Fitting an antibody Fv to a zinc-ribbon protein, one design at a time

The target is a zinc-ribbon domain-containing protein from Eubacteriales; the sequence shown may be only one domain of it. The binder is an antibody Fv, a heavy and a light variable domain, with residues numbered sequentially along each chain. No laboratory measurement stands behind the structures or the binding outcomes here: both are computed predictions.

Target sequence: MMKCDCEERIGLEINSYNLFINLKDFFEQQEQEGLFLDIKVDEPYYLWRNGNREVAYYATKWYKCKCCGCLWEFEYPDFPQKGFVKKYKDGIYNGTQVIDSKIK

Starting design: VH: EVKLVESGGGLVKPGGSLKLSCTASGITDEIVAMSWVRQIPEKRLEWVASIKKDGSTYYPDSVKGRFTISRDNVRNILYLQMSSLRSEDTALYYCARGWRMSYWGQGTLVTVSS VL: DIVMTQAAFSNPVTLGTSASISCRSTKSLKNYGWYIKLYWYLQKPGQSPQLLIYQGSRRASGVPDRFSSSGSGTDFTLRISRVEAEDVGVYYCAQSENKLWTFGGGTKLEIK

Here is the predicted structure of the unmutated complex.
């Protein structure tokens, strides 16, 4: 029976280069062990709309844990823009933040 | 259950070449990191090569330039091409699956002797 | 390279008591926040190595909770509570900093 430690870990903001490198190494190790699957990023974390213009921002990586099914969303920083890691416990993505300028 | 079986070991003269194979069965449809580790009888374990999912390879200085790790992802076979062999390369060679080396084969013996 | 050092033998232990196995590295292993790149393997007589501990303190699948690992920096300890006859073998520590693996020389666990 495969075990994971996803329940003991939480998402966080990536505000330093050292933290980014450590997190990148962690996720790559889980993938290289076969515990995490690197899956297609299908949904933007941020969607802005203004009439017929749309801007979508997609995370750098999604990982799915084979043991518990949770989804990890990983956006690499591009400093001064910070990155993040977010966990979706049930594996269902609901992280898209939609801003529509036509809605009052 | 994952099973790993090494083959291709044998007796070879110094300066010679040998290609080891490792076949995997059980749960093998994923491409993950794999490694070769050798053990001199009754002595320490020594890592000799790793290959990552993306094909990146890593070696210690002791074998760099002489050994090449590779794999056939269609047939699920891991290889170790060894050249310019020395007596110090005499060992039992294990393949291991996963970056943590969670699964090990039984090893194949390489003897380098004149 | 980071050298991992172990004593060749542990102090002999009585079945059902605790044993400790030490491992020292020549350089401090980096703390990645969630883990360190330290591993323990057991090689039972006549068998291939098997993973016991990864990421410094995480037990591999099927490893009983009487095995635990602690330590940081350069000094690491594997502790085995309630030692059983099946625990006999050679215990190796290993590290993987910079994707370069090194193993300790191994420590043989003896039952008196």
């Amino acid at each position: 029976m495969m075990k994971c430690d996803c329940e003991e870990r939480i998402g966080l903001e990536i505000n330093s280069y050292n933290l980014f490198i450590n997190l990148k190494d962690f996720f790559e190790q889980q993938e290289q062990e076969g515990l995490f699957l690197d899956i297609k990023v299908d949904e933007p974390y941020y969607l802005w709309r203004n009439g017929n213009r749309e801007v979508a921002y997609y995370a750098t990586k999604w990982y799915k844990c084979k043991c518990c099914g949770c989804l990890w969303e990983f956006e690499y920083p591009d400093f001064p823009q910070k990155g993040f890691v977010k966990k979706y416990k049930d594996g269902i993505y609901n992280g898209t933040q939609v801003i529509d300028s036509k809605i009052k | 259950e994952v099973k790993l079986v090494e083959s291709g070991g044998g007796l070879v003269k110094p300066g010679g070449s040998l290609k080891l194979s490792c076949t995997a069965s059980g749960i093998t449809d994923e491409i993950v990191a794999m490694s070769w580790v050798r053990q001199i009888p009754e002595k320490r374990l020594e890592w000799v090569a790793s290959i990552k999912k993306d094909g990146s390879t890593y070696y210690p200085d002791s074998v760099k330039g002489r050994f090449t790790i590779s794999r056939d992802n269609v047939r699920n076979i891991l290889y170790l091409q060894m050249s310019s062999l020395r007596s110090e390369d005499t060992a039992l060679y294990y393949c291991a699956r996963g970056w943590r080396m969670s699964y090990w084969g039984q090893g194949t013996l390489v003897t380098v002797s004149s | 390279d980071i050298v991992m050092t172990q004593a060749a033998f542990s102090n002999p232990v009585t079945l059902g008591t605790s044993a400790s196995i030490s491992c020292r590295s020549t350089k401090s292993l980096k703390n990645y926040g969630w883990y360190i790149k330290l591993y323990w393997y057991l090689q039972k007589p006549g068998q291939s190595p098997q993973l016991l501990i990864y990421q410094g303190s995480r037990r591999a699948s099927g490893v009983p909770d009487r095995f635990s690992s602690s330590g940081s920096g350069t000094d690491f300890t594997l502790r085995i509570s309630r030692v059983e006859a099946e625990d006999v073998g050679v215990y190796y520590c290993a590290q993987s900093e910079n994707k370069l693996w090194t193993f300790g020389g191994g420590t043989k666990l003896e039952i008196k």

In the starting model, the heavy chain covers the end of a target helix, Q29 to E33. Heavy W99 packs on Q29 and Q32, heavy K53 forms a salt bridge with E31, and heavy E30 forms one with K66. The light chain sits further along: light W34 packs on R9, L23 and F26, light K37 pairs with D25, and light R58 pairs with D5 and E8. Each design below changes the parent, meaning the best design so far.

Problem: The first design combines heavy V32N, K52N and R100H. In the parent, V32 packs on target Q32 and E33, and K52 packs on Q32. R100 hydrogen-bonds to Q30, packs on E33 and also reaches E33 through its backbone. Can shorter or more polar side chains do these jobs?

Solution: This design is predicted to bind worse, so the parent stays. The variant's pose is too uncertain to show new contacts. One plausible reason is that asparagine, shorter than lysine, offers less to pack on Q32, but the three changes cannot be separated.

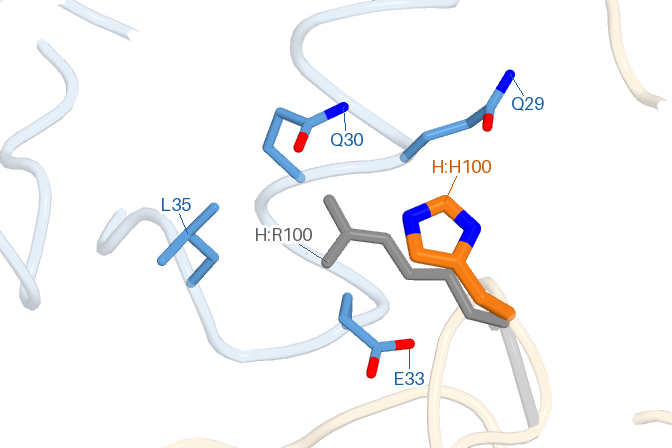
Close-up of heavy R100H laid onto the earlier pose, near target Q29, Q30, E33 and L35; old side chain gray, new one orange, target residues blue. Here and below, any dashes link polar atoms that lie close in one sampled model; the text counts only contacts that most of the models share.

Problem: Next come heavy G98I and M101F. Both old residues sit in CDR-H3 and make only marginal contact, G98 with Q32 and E33, M101 with E33. What might two bulkier side chains do?

Solution: Predicted affinity increases, and both changes carry forward. F101 now packs on M2 and L35, while I98 finds no steady partner. Nearby, the R97 side chain hydrogen-bonds to the backbone of E33, and that of R100 to the backbone of K3. W99 trades its contacts with Q32 for packing on E33. The likely gain is aromatic surface against hydrophobic M2 and L35, though I98 could also help by shaping the loop.

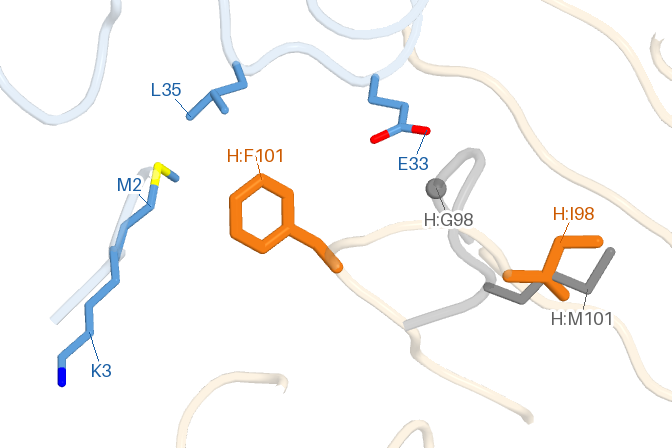
Close-up of heavy M101F and G98I, with the old binder laid onto the new pose, near target M2, K3, E33 and L35.

Problem: Now heavy V32L, D54S and F101Y. V32 packs on E33, D54 just grazes Q32, and F101 packs on M2 and L35. All three changes look modest. Are they?

Solution: The design is predicted to be badly damaging, and the parent is kept. No trustworthy pose shows where the new side chains go. Tyrosine's added hydroxyl may suit the hydrophobic M2 and L35 less well, but the contacts do not really explain so large a drop.

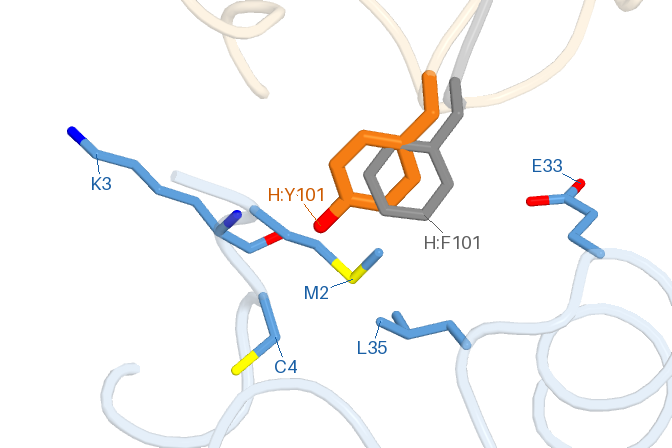
Close-up of heavy F101Y laid onto the earlier pose, near target M2, K3, C4, E33 and L35.

Problem: This design pairs heavy I31K with R100F. I31 has no steady target contact. R100 is busy: it forms a salt bridge with D5, hydrogen-bonds to the backbone of K3, and packs on C4 and L35. Can a phenyl ring replace it here?

Solution: The modelled interaction gets much weaker, and neither change is kept. The new contacts cannot be read with confidence. Phenylalanine has no charge to offer D5, which may account for part of the loss; the new lysine at 31 may matter too.

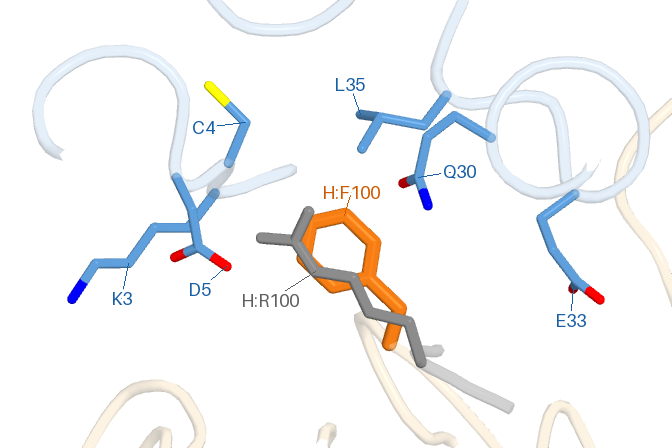
Close-up of heavy R100F, near target K3, C4, D5, Q30, E33 and L35.

Problem: Consider heavy E30S, W99R and R100Y together. E30 forms a salt bridge with K66, W99 packs on Q29 and E33, and R100 has the D5, K3, C4 and L35 contacts just described. What happens when all three change character?

Solution: This is predicted to weaken binding greatly, so the parent is unchanged. The variant's own contacts remain unclear. Two salt bridges can no longer form, with K66 and with D5, a plausible reason that leaves the share of W99R open.

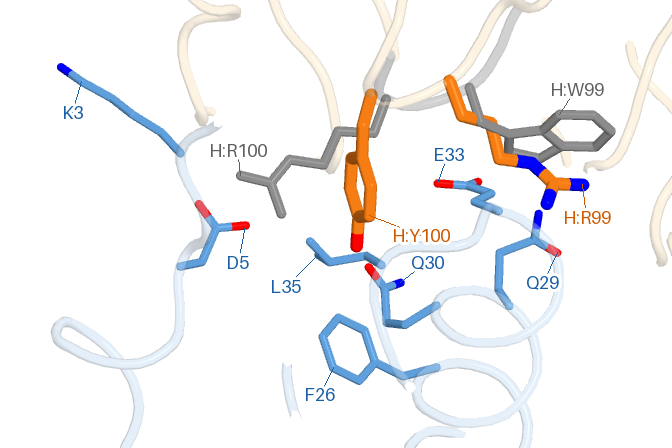
Close-up of heavy R100Y and W99R laid onto the earlier pose, near target K3, D5, F26, Q29, Q30, E33 and L35.

Problem: Here the changes are heavy V32D and W99Y. V32 packs on E33; W99 packs on Q29 and E33. One change introduces a negative charge, the other keeps an aromatic ring but a smaller one. How does the pair fare?

Solution: Predicted affinity decreases sharply, and the parent stands. No dependable pose is available, but an aspartate at 32 would probably be repelled by E33, which is also acidic. The smaller ring at 99 may add to the cost.

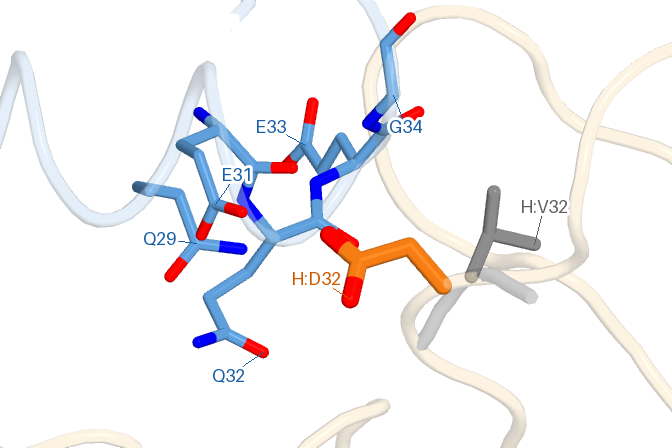
Close-up of heavy V32D laid onto the earlier pose, near target Q29, E31, Q32, E33 and G34.

Problem: The next design carries heavy A33N, R100T and F101L. A33 shares a backbone-to-backbone hydrogen bond with Q32, R100 holds D5 and K3, and F101 packs on M2 and L35. Could smaller side chains at 100 and 101, with a larger one at 33, work?

Solution: The design is predicted to bind far worse, and nothing carries over. Its new contacts are not resolved. Threonine cannot replace arginine's salt bridge with D5, a likely contributor, but any of the three changes could share the blame.

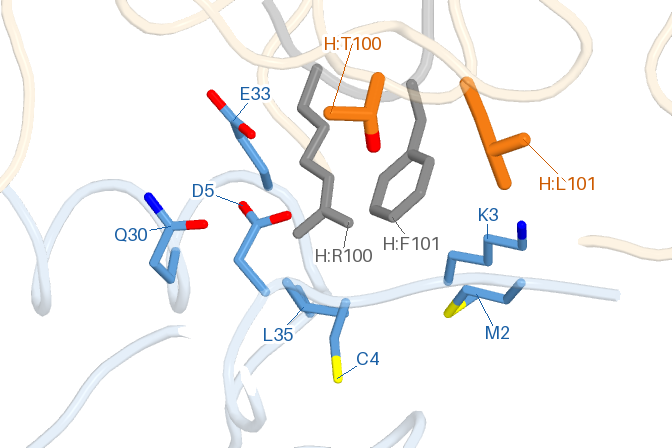
Close-up of heavy R100T and F101L laid onto the earlier pose, near target M2, K3, C4, D5, Q30, E33 and L35.

Problem: Attention widens to the light chain: heavy R97L, light Y32K and light Y54Q. Heavy R97 hydrogen-bonds to the backbone of E33. Light Y32 packs on N18 and N22, and light Y54 packs on and hydrogen-bonds to D5. Are these contacts replaceable?

Solution: The combination is predicted to be severely damaging, leaving the parent in place. Where the new side chains settle is uncertain. Leucine cannot make R97's side-chain hydrogen bond, and both tyrosine rings are gone; the design does not show which loss matters most.

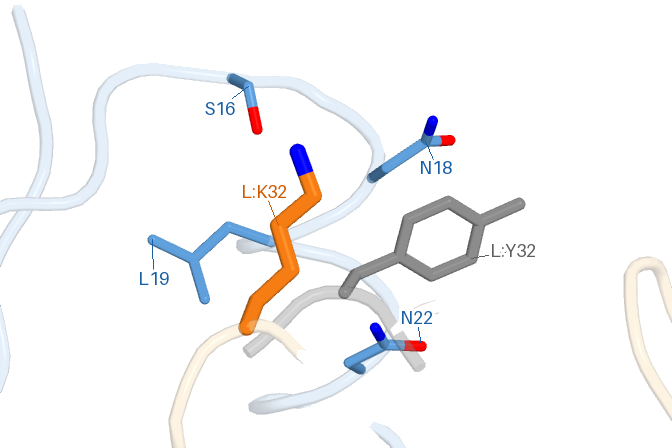
Close-up of light Y32K, near target S16, N18, L19 and N22.

Problem: Heavy K52R and R100K each swap one basic residue for the other. K52 packs on Q32, while R100 pairs with D5, bonds to the backbone of K3 and packs on C4 and L35. Is positive charge all that these positions need?

Solution: Apparently not: the modelled interaction gets much weaker, and the parent remains. The variant's pose is unreliable. Since charge is conserved, the difference may lie in side-chain size and shape, though which position is responsible stays open.

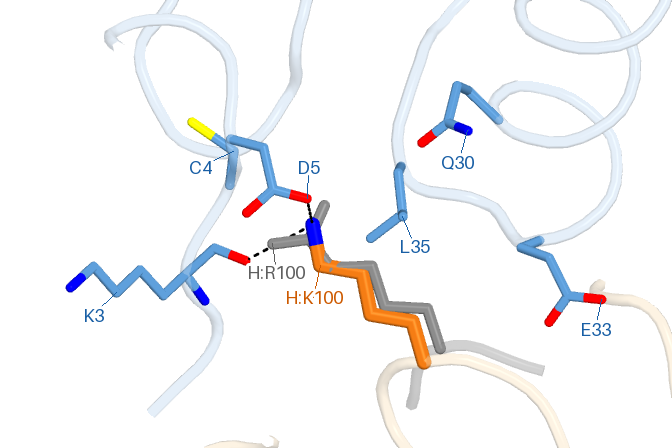
Close-up of heavy R100K, near target K3, C4, D5, Q30, E33 and L35.

Problem: In this design heavy V32I adds a little bulk where V32 packs on E33, and heavy R100E reverses the charge facing D5. What should we expect?

Solution: Binding is predicted to weaken greatly, and both changes are dropped. New contacts cannot be assigned. The simplest inference is repulsion between glutamate at 100 and target D5, although V32I is not tested alone.

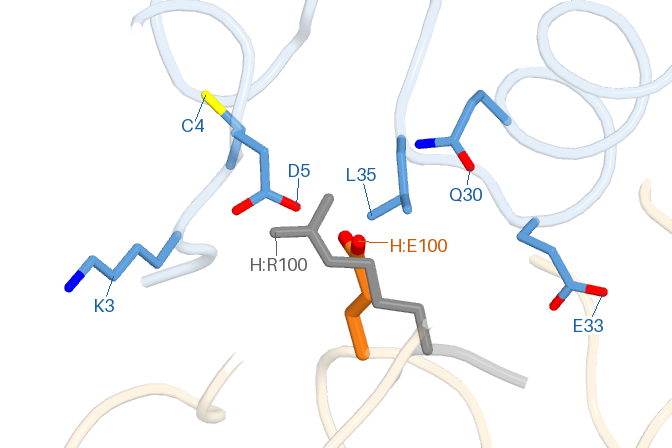
Close-up of heavy R100E, near target K3, C4, D5, Q30, E33 and L35.

Problem: Now heavy V32S and K53A. V32 packs on E33. K53 forms a salt bridge with E31, packs on E31 and Q32, and hydrogen-bonds to Q32 through its backbone. How much rests on these two side chains?

Solution: A good deal, it seems: predicted affinity falls steeply, and the parent is retained. The model gives no clear view of the replacements. Alanine has no charge to pair with E31, the likeliest reason, with V32S a possible partner in the loss.

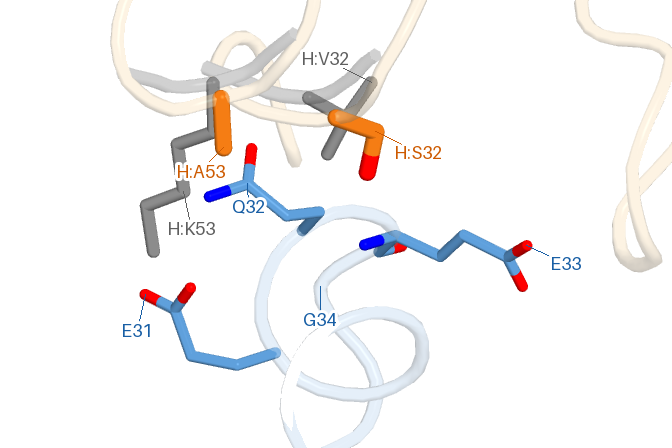
Close-up of heavy K53A and V32S laid onto the earlier pose, near target E31, Q32, E33 and G34.

Problem: Heavy R100T returns, this time with light Y54H. Both old residues touch D5: R100 through a salt bridge, Y54 through packing and a hydrogen bond. Can threonine and histidine hold this acidic spot?

Solution: This design is predicted to bind worse, a plain loss rather than a drastic one, and the parent stays. The new contacts are not modelled reliably. Losing arginine's charge next to D5 again offers a reasonable explanation, with the histidine's part unknown.

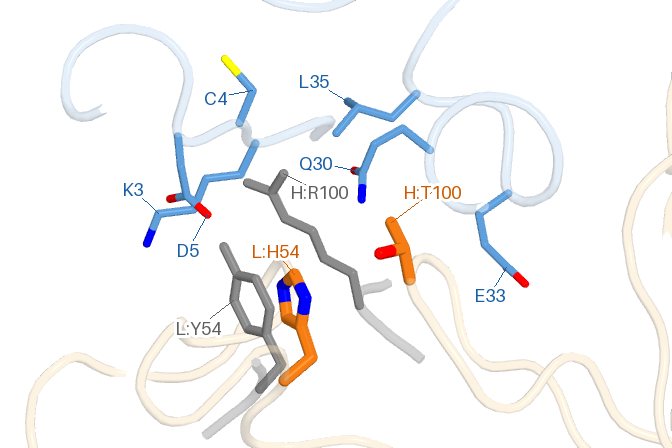
Close-up of heavy R100T and light Y54H, near target K3, C4, D5, Q30, E33 and L35.

Problem: Three neighbours in CDR-H3 change at once: heavy I98G, R100F and F101L. I98 has no steady contact, R100 holds D5 and K3 and packs on C4 and L35, and F101 packs on M2 and L35. Does the loop work better with this set?

Solution: Yes: the design is predicted to bind far better, and all three changes carry forward. F100 packs on Q29 and E33 and hydrogen-bonds to E33 through its backbone. W99 regains packing on Q32 and backbone bonds to Q32 and E33, while L101 only grazes E33. The contacts to D5 and K3 are given up. Glycine's flexibility may let the loop settle this way, but the three changes act as a set.

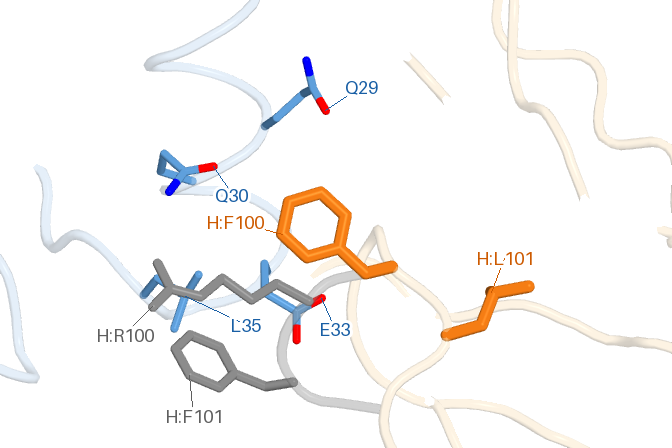
Close-up of heavy R100F and F101L, with the old binder laid onto the new pose, near target Q29, Q30, E33 and L35.

Problem: On this new parent, try heavy E30D, G98S and W99H. E30 packs on and pairs with K66, and G98 barely meets Q32 and E33. W99 packs on Q29, Q32 and E33, with backbone bonds to the last two. Are these near-equivalents good enough?

Solution: The design is predicted to be strongly damaging, so the parent holds. Its pose is too doubtful to interpret in detail. Histidine's ring is smaller than tryptophan's and probably covers less of the helix end, but the other two changes may contribute.

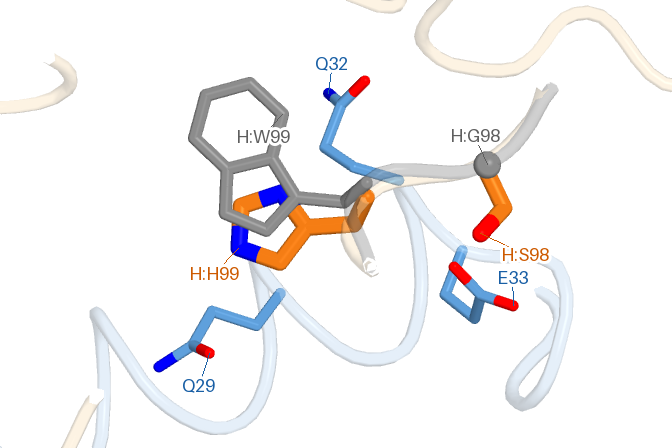
Close-up of heavy W99H and G98S laid onto the earlier pose, near target Q29, Q32 and E33.

Problem: Finally, histidine enters both chains: heavy S102H and light Y32H. S102 hydrogen-bonds to E33, and light Y32 packs on N22. Could histidine serve at either place?

Solution: The pair is predicted to weaken binding greatly, and the parent stays. Light H32 still packs on N22 and even hydrogen-bonds to it, but heavy H102 merely brushes E33. The whole pose shifts: heavy W99 no longer packs on E33, light K30 loses its bond to N22, and light Y35 its bond to Q29. The bulkier residue at 102 may disturb the fit, though Y32H could equally be involved.

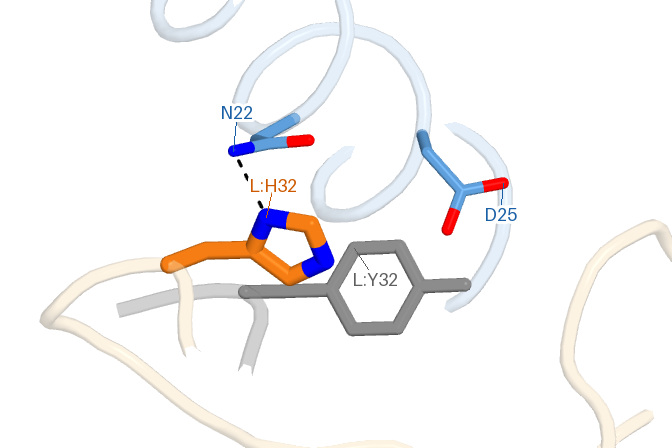
Close-up of light Y32H, near target N22 and D25.

The best design overall is therefore the one with heavy G98, F100 and L101. It differs from the start by heavy R100F and M101L, and is predicted to bind far better than it. Its modelled interface carries moderate confidence.

Final design: VH: EVKLVESGGGLVKPGGSLKLSCTASGITDEIVAMSWVRQIPEKRLEWVASIKKDGSTYYPDSVKGRFTISRDNVRNILYLQMSSLRSEDTALYYCARGWFLSYWGQGTLVTVSS VL: DIVMTQAAFSNPVTLGTSASISCRSTKSLKNYGWYIKLYWYLQKPGQSPQLLIYQGSRRASGVPDRFSSSGSGTDFTLRISRVEAEDVGVYYCAQSENKLWTFGGGTKLEIK

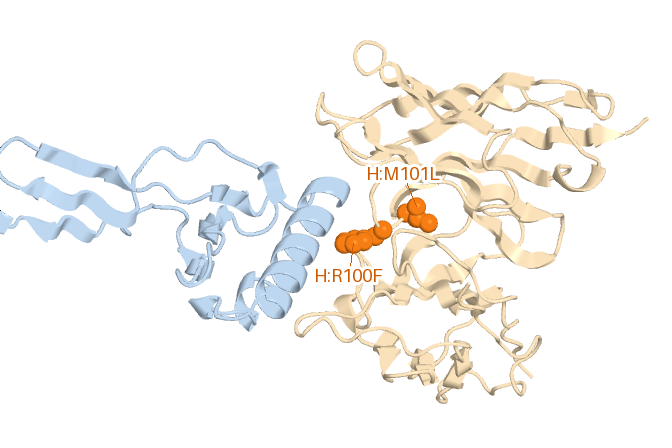
The whole final complex, target pale blue and binder pale orange, with side chains that differ from the start as orange spheres.

What does this target want from a binder? The predictions favor a heavy chain that caps the helix end from Q29 to E33. At heavy 99 they favor tryptophan: arginine, tyrosine and histidine all appear in losing designs. At heavy 32 they favor valine, since polar, acidic and even larger greasy replacements all accompany losses. Heavy A33 and S102 are best left small, and K53 basic, opposite E31. An acid at heavy 30 suits K66, and glutamate looks safer than aspartate. Every one of these changes was tested in company, so each lesson is provisional.

Heavy 100 depends on its surroundings. With I98 and F101 beside it, arginine served best, facing D5; with G98 and L101, phenylalanine did better, against Q29 and E33. The predictions therefore favor choosing residues 98, 100 and 101 together.

On the light chain, they favor keeping tyrosine at 32, beside N22, and at 54, and leaving the partners of D25, D5 and E8, K37 and R58, in place. Above all, avoid acidic side chains facing E33 or D5, and avoid trimming the tryptophan or the lysine that grip the helix end.